User: A glutamate, flanked by a leucine and an isoleucine, sits on the strand of fibroblast growth factor that this minibinder pairs with. How do the two proteins meet?

The target is: MDKTKTDLFPLVLYTLMPGILEITSVEIGVVAVKSIKSNYYLAMNKKGKVYGSKEFNSDCKLKERIEENGYNTYASLNWKHNGRQMFVALNGRGATKRGQKTRRKNTSAHFLPMVVMS

The starting binder is: MLTVQLLKDGYAMVILRLSSGTRRAFVIPDPDGRRAMEAANEVLERGMSEREADAYLSRKVEEYLQ

The predicted pose of the binder on its target:
């Protein structure tokens, strides 16, 4: 039996979501997201598995986009599934939905802004 | 630049954009976004420098994750 979604979900959530994240531009429109506490990067492999990576690599490159309704999405730069982008779900439920099952419109991949202040 | 973002499932984050272009996202448990908004407003009302805001928001993260 592969690792259960339950085991993987809590581990990824606690490693990558709570606390302080550093979001760094890698290229125009492409970012890396790193947890300051663990020093792990948010990564997605070519099979769409979301994980924490100790080292920066091609799995860590995420296209950041502000969608028409104002939310942000993050998709693997280098990996697609059947020609379709795979998105990272970073909500509080573990953000472990397989990239192969994600779509730009899935609410689990949406990050709703509340206020822009300058 | 400072923004607040409400996440689903009871979290919010304050995003501090550094002069370098890097962003620091401070993620806290916050079902209605009140904690994040209060912290962001404090940064703005006090006119905190980038360094001061980073330190302050880091302390709020530790406080709210206890």
């Amino acid at each position: 039996m592969d690792k259960t979604k339950t085991d993987l979900f809590p581990l990824v959530l606690y490693t990558l979501m709570p606390g302080i994240l550093e979001i760094t531009s890698v290229e125009i429109g492409v970012v890396a997201v790193k947890s300051i506490k663990s020093n792990y990067y948010l990564a997605m492999n070519k099979k769409g598995k979301v994980y924490g990576s100790k080292e920066f690599n091609s799995d860590c490159k995420l296209k950041e986009r502000i969608e028409e309704n104002g939310y942000n999405t993050y998709a693997s730069l280098n990996w697609k599934h059947n020609g379709r982008q795979m998105f990272v779900a970073l909500n509080g439920r573990g953000a472990t939905k397989r990239g192969q099952k994600t779509r730009r419109k899935n609410t689990s991949a949406h990050f709703l802004p509340m206020v822009v202040m300058s | 630049m400072l923004t607040v973002q409400l996440l689903k499932d009871g979290y919010a984050m304050v995003i501090l954009r550094l002069s370098s272009g890097t962003r620091r996202a401070f993620v806290i448990p916050d079902p209605d976004g009140r904690r994040a908004m209060e912290a962001a407003n404090e940064v703005l009302e006090r006119g905190m420098s980038e360094r001061e805001a980073d330190a302050y928001l880091s302390r709020k993260v530790e406080e709210y994750l206890q």

Reply: That glutamate is target E22. The binder's third strand lies alongside it, with R23, A25 and V27 making backbone hydrogen bonds to target I23, L21 and G19. Its first strand pairs with target L112 and M114, and its second helix covers target P18 to I20. Every structure and outcome here is a prediction, and none comes from a binding measurement.

User: The first trial changes the binder by M1F, R24L, F26I and M37A. What happens?

Reply: The modelled interaction gets much weaker, and no reliable pose emerges. In the start, R24 rests on target I36 and F26 on target I20, while M1 and M37 only graze the target. Disturbing the third strand may be the cost, though no change is isolated.

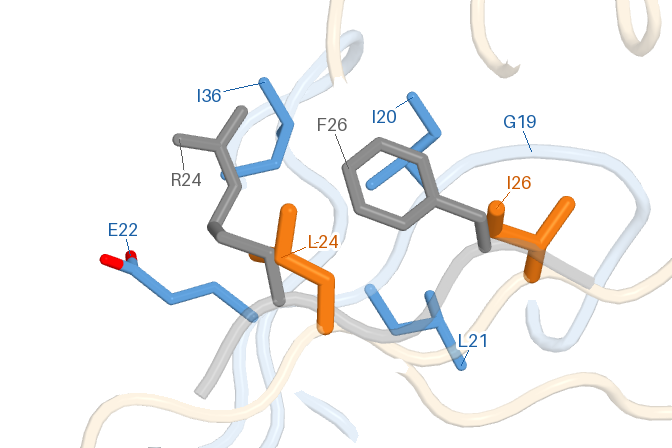
R24L and F26I near target I20, E22 and I36, with old side chains gray, new ones orange and target residues blue. In every panel, a dashed line is a polar contact in that particular model; the text counts only contacts that most of the models share.

User: What about L6Y, L7R, D9S and N41P?

Reply: By the score this is inferior, and its placement is uncertain. L6 and L7 originally lie against target M114 and F111, and D9 forms a salt bridge with target R93. Serine lacks that charge, and proline may disrupt the first helix, where N41 hardly reaches the target.

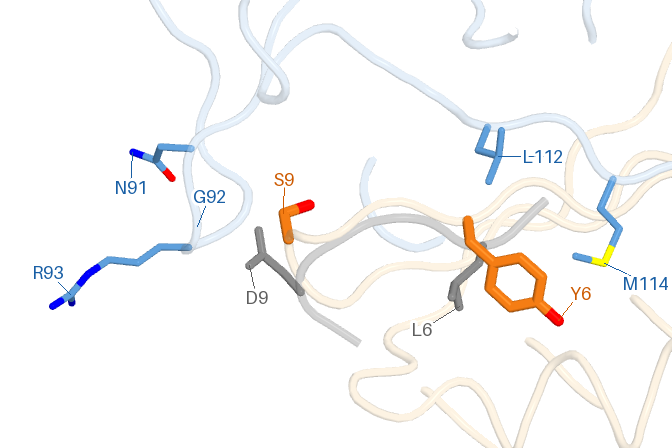
L6Y and D9S beside target R93, L112 and M114.

User: And Y11F, G21S, A25I and L65R?

Reply: The modelled interaction gets stronger, so this becomes the working design. The pose shifts. I25 keeps alanine's backbone bond to target L21 and adds nonpolar packing on target I23 and L112. Loop residue S21 gains a backbone bond to target S25, extending the pairing. R65 hydrogen-bonds to the backbone of target P18, where leucine only packed, although it lies near the like charge of target K37. Position 11 has no lasting contact before or after. The four changes share the credit.

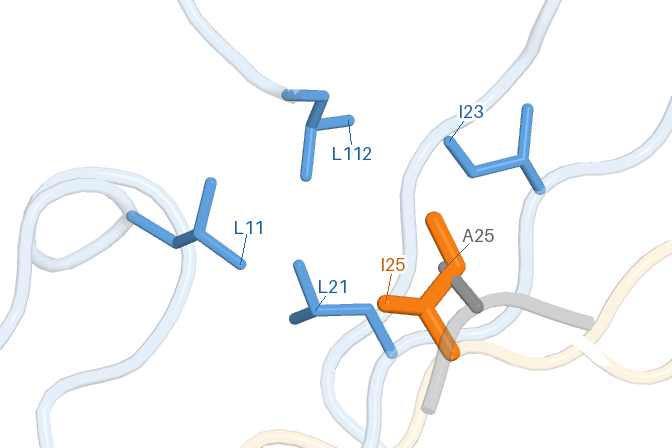
A25I with target L21, I23 and L112.

User: How do L7Q, F11Y, F26K and R65N fare?

Reply: They are far inferior by the score, with no dependable pose. In the working design L7 touches target P113 and F26 covers target I20, so polar replacements plausibly suit these nonpolar partners poorly. Asparagine may also be too short for R65's bond to target P18. Y11 restores the starting residue.

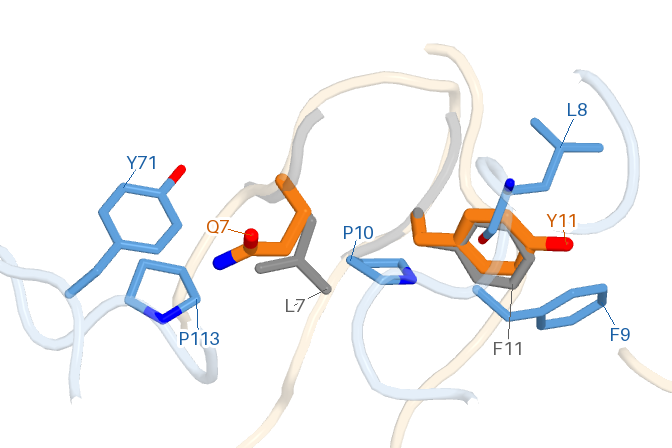
F11Y and L7Q near target P10, Y71 and P113, with the variant laid onto the earlier pose.

User: Suppose the changes are V4I, L7I, V27A and R65L.

Reply: The modelled interaction weakens greatly, and the binder cannot be placed with confidence. V27 bonds through its backbone to target G19, and alanine favors a strand less than valine does. Leucine cannot make R65's side-chain bond. The isoleucines alter residues that graze target M117 and pack on target P113, and any of these could contribute.

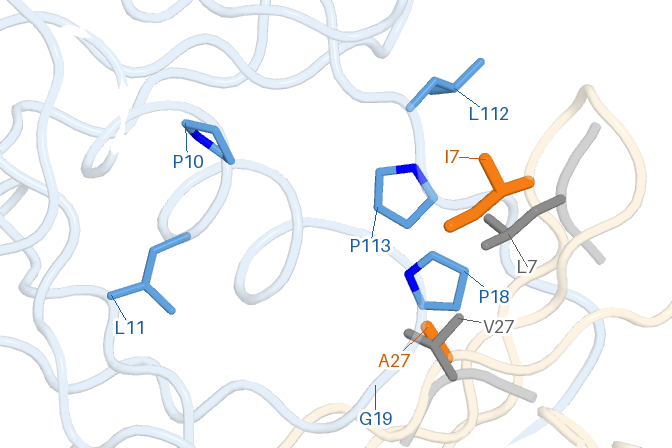
L7I and V27A near target P18, G19 and P113.

User: What does F11H do alone?

Reply: It weakens the modelled interaction. F11, on the second strand, has no lasting target contact, and histidine merely brushes target Y14. The pose shifts, bringing V27 onto target Y14 and taking M13 off target L112. The more polar ring may therefore act indirectly, through how the binder sits.

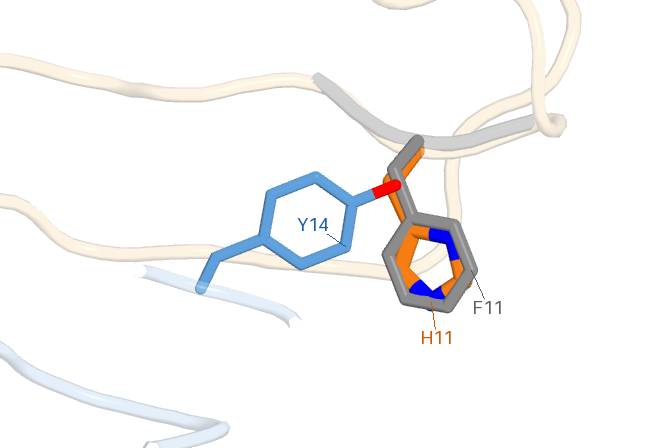
F11H beside target Y14, with the old binder laid onto the new pose.

User: What comes of S21Y, R23N, R24Y and V61K?

Reply: The result is far inferior by the score and has no trustworthy pose. R23 and R24 form salt bridges with target E64 and E22, and both charges disappear. V61K puts a charge where valine sits against target G19 and I20, and S21Y adds bulk where the loop bonds to target S25. Their separate costs are unknown.

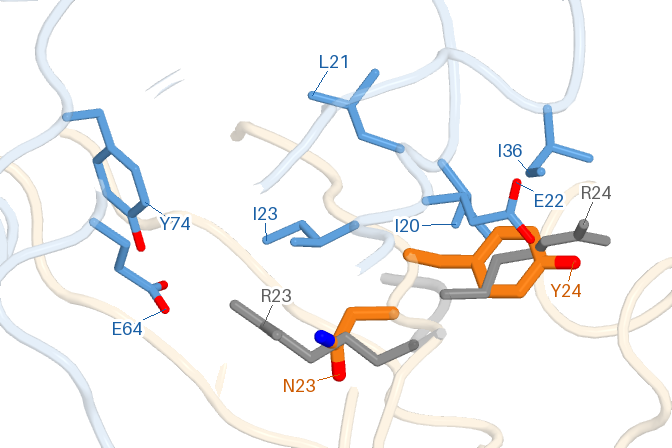
R23N and R24Y among target I20, E22, I23 and E64.

User: And K8S by itself?

Reply: The modelled interaction gets weaker. Neither lysine nor serine holds a target contact at this first-strand position, yet L7 leaves target P113, and M13 and I25 leave target L112. The contacts do not reveal why those losses follow.

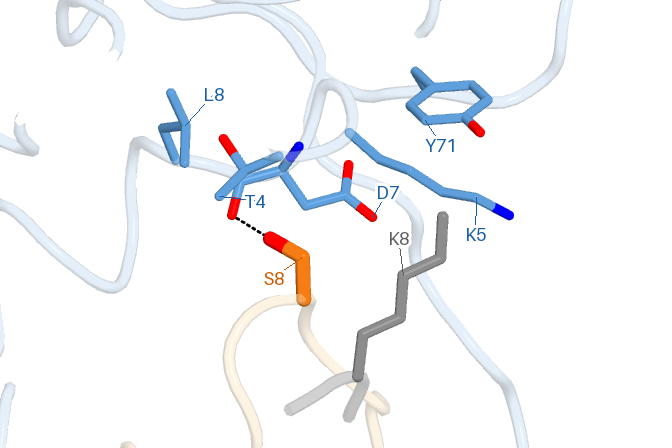
K8S near target K5, D7 and L8.

User: How does R65M compare?

Reply: It is inferior by the score. Methionine packs on target P18 and removes the positive charge near target K37, but it gives up the hydrogen bond to that proline's backbone. I25 also loses target L112. This suggests arginine's bond is worth more than the nearby repulsion costs.

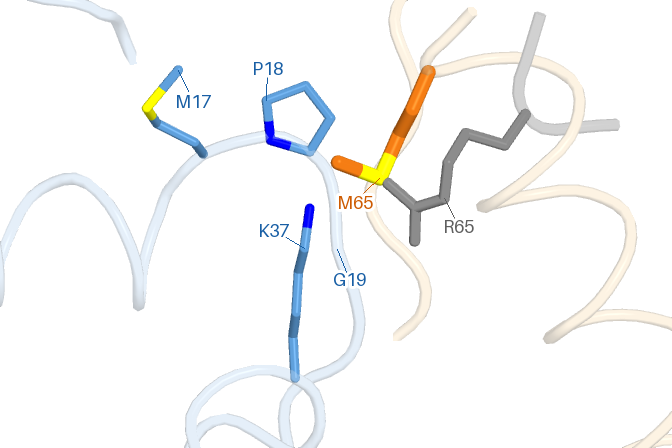
R65M with target M17, P18 and K37.

User: What follows from L6A, R24H, V27I and N41D?

Reply: The modelled interaction strengthens, and this is the new working design. H24 trades arginine's salt bridge with target E22 for a hydrogen bond and packing on the same glutamate, keeping target I20 but leaving target I36. I27 retains the backbone bond to target G19, and its extra carbon reaches target L21. Positions 6 and 41 have no lasting contact either way. The third-strand changes are the likelier contributors, though neither is isolated.

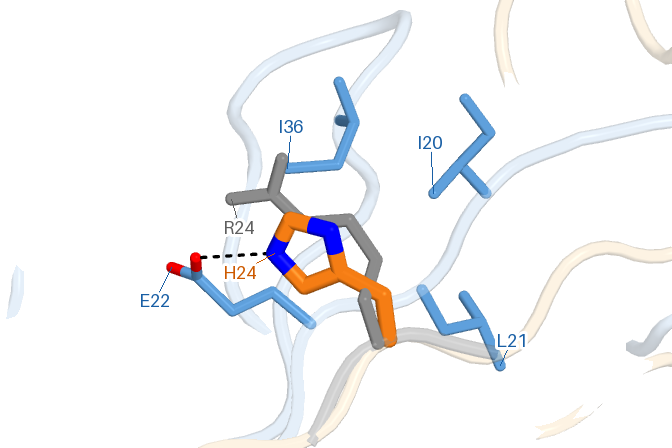
R24H with target I20, E22 and I36.

User: What about T22L?

Reply: This change alone makes the modelled interaction much weaker, leaving no reliable pose. T22 rests against target E22 at the start of the third strand. Threonine is compact, polar and comfortable in a strand, so a larger, wholly nonpolar leucine may crowd the glutamate or unsettle the pairing.

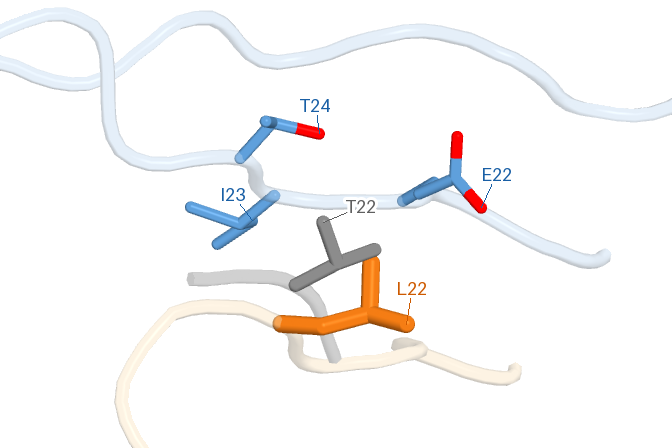
T22L beside target E22, I23 and T24.

User: And L7E?

Reply: By the score it is inferior. Leucine lies on target P113, whereas glutamate finds no lasting partner, as might be expected of a charge facing a proline ring. F11, which touches target M17 in this working design, loses that contact, and R65 loses its bond to target P18.

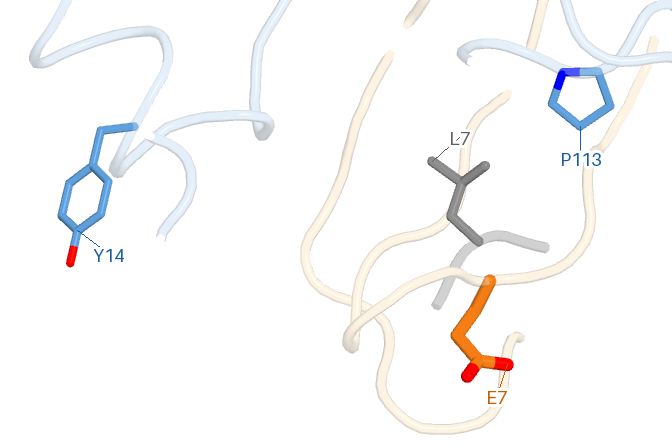
L7E near target Y14 and P113.

User: Where do D9E, M13Y, P29V and R65M lead?

Reply: To a far weaker modelled interaction with no convincing pose. M13 packs on target L112 and P113, and P29 on target P18, so their replacements reshape snug nonpolar contacts. R65M again removes a hydrogen-bonding side chain, while D9 has no lasting contact to lose. The blame cannot be divided from this trial.

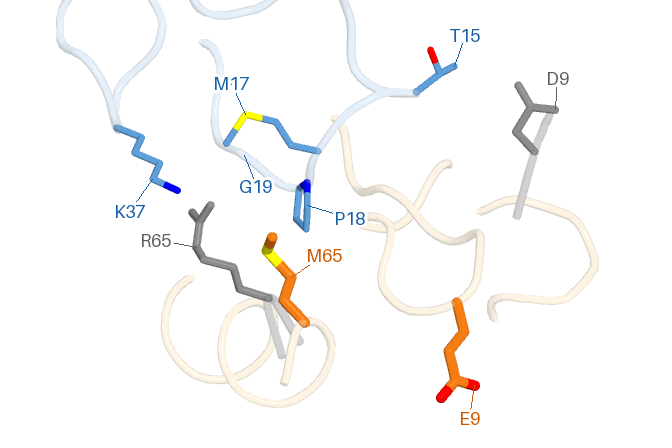
R65M and D9E near target T15, P18 and K37, with the variant laid onto the earlier pose.

User: How about K8D, F11V, H24N and R65L?

Reply: The combination is inferior by the score. V11 only grazes target T15, where phenylalanine covers target M17 and P18. N24 still touches target E22 but loses histidine's hydrogen bond and its contact with target I20. L65 packs on target P18 without bonding to it, and position 8 stays out of contact. Several modest losses may add up.

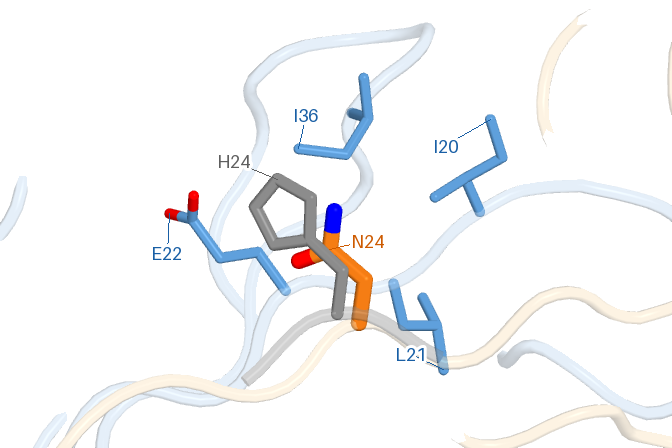
H24N with target I20, L21 and E22.

User: What does D9E do on its own?

Reply: The modelled interaction is essentially unchanged, and the working design keeps D9. Neither acidic residue holds a target contact from this loop. That suggests the other changes drive the large loss when D9E accompanies M13Y, P29V and R65M.

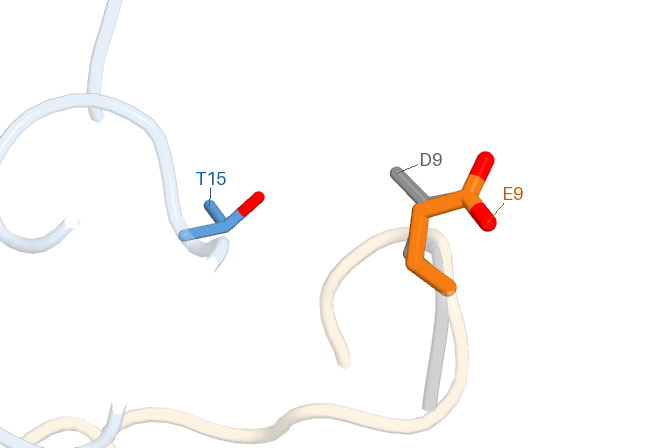
D9E near target T15.

User: And E42V?

Reply: It is superior by the score and joins the working design. Position 42, in the first helix, has no lasting target contact as glutamate or valine. Elsewhere, L7 gains packing on target T15 and I27 on target P18. A subtle adjustment of the binder's fold is possible, but the contacts do not establish the cause.

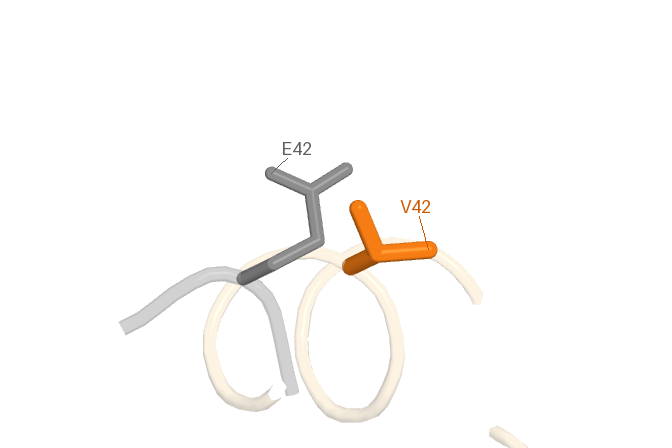
E42V, with no target residue close enough to be drawn.

User: What happens with M13L, S21G, I25A and I27A?

Reply: The modelled interaction gets much weaker, and no pose is dependable. Alanine could still make the backbone bonds, but it lacks the bulk with which I25 covers target I23 and I27 covers target V12 and P18. Glycine may loosen the loop bonded to target S25, and M13L alters the contact with target P113. Lost packing is a plausible, unisolated cause.

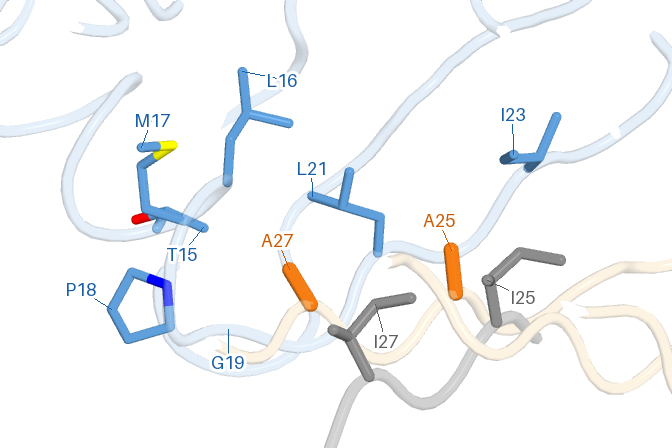
I27A and I25A along target P18, G19, L21 and I23.

User: How does M37Q fare?

Reply: It is about level by the score, so the working design keeps M37. Neither side chain holds a target contact from the first helix. I15 gains packing on target V115 while I27 loses target P18, which may roughly balance.

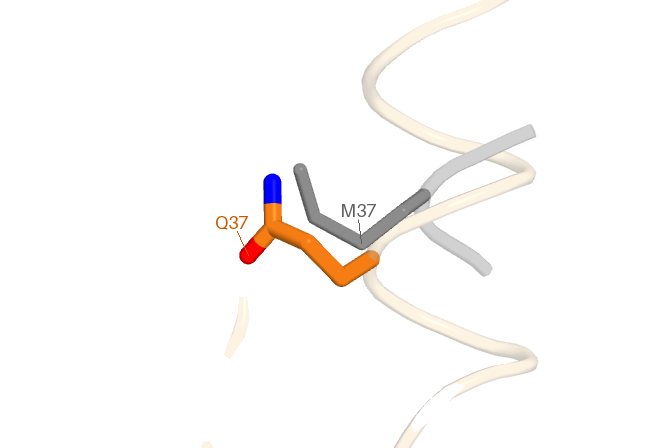
M37Q, with no target residue near enough to be shown.

User: Which design is best overall?

Reply: The one carrying L6A, Y11F, G21S, R24H, A25I, V27I, N41D, E42V and L65R. It is far superior to the start by the score, and its interface is predicted with confidence.

Its sequence is: MLTVQALKDGFAMVILRLSSSTRHIFIIPDPDGRRAMEAADVVLERGMSEREADAYLSRKVEEYRQ

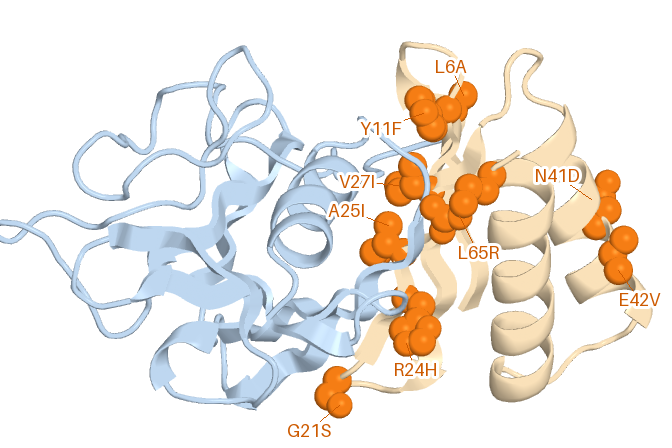
The final complex, with the target pale blue, the binder pale orange and side chains that differ from the start as orange spheres.

User: So what does this target want from a binder?

Reply: The predictions favor an extended strand pairing, with binder positions 21, 23, 25 and 27 bonding to the backbone of target S25, I23, L21 and G19. They favor substantial nonpolar side chains around it: I25 on target I23, F26 and V61 on target I20, F11, I27 and P29 around target P18, and L7 and M13 on target P113. Polar groups suit specific partners, with compact T22 and hydrogen-bonding H24 at target E22, R23 at target E64, and R65 at the backbone of target P18. Many of these preferences rest on grouped changes.

Single changes argue against leucine at 22, glutamate at 7, histidine at 11, serine at 8 and methionine at 65, and grouped ones caution against shrinking 25 and 27. Away from the contacts, D9E and M37Q appear tolerated, while valine at 42 is favored for reasons that remain unclear.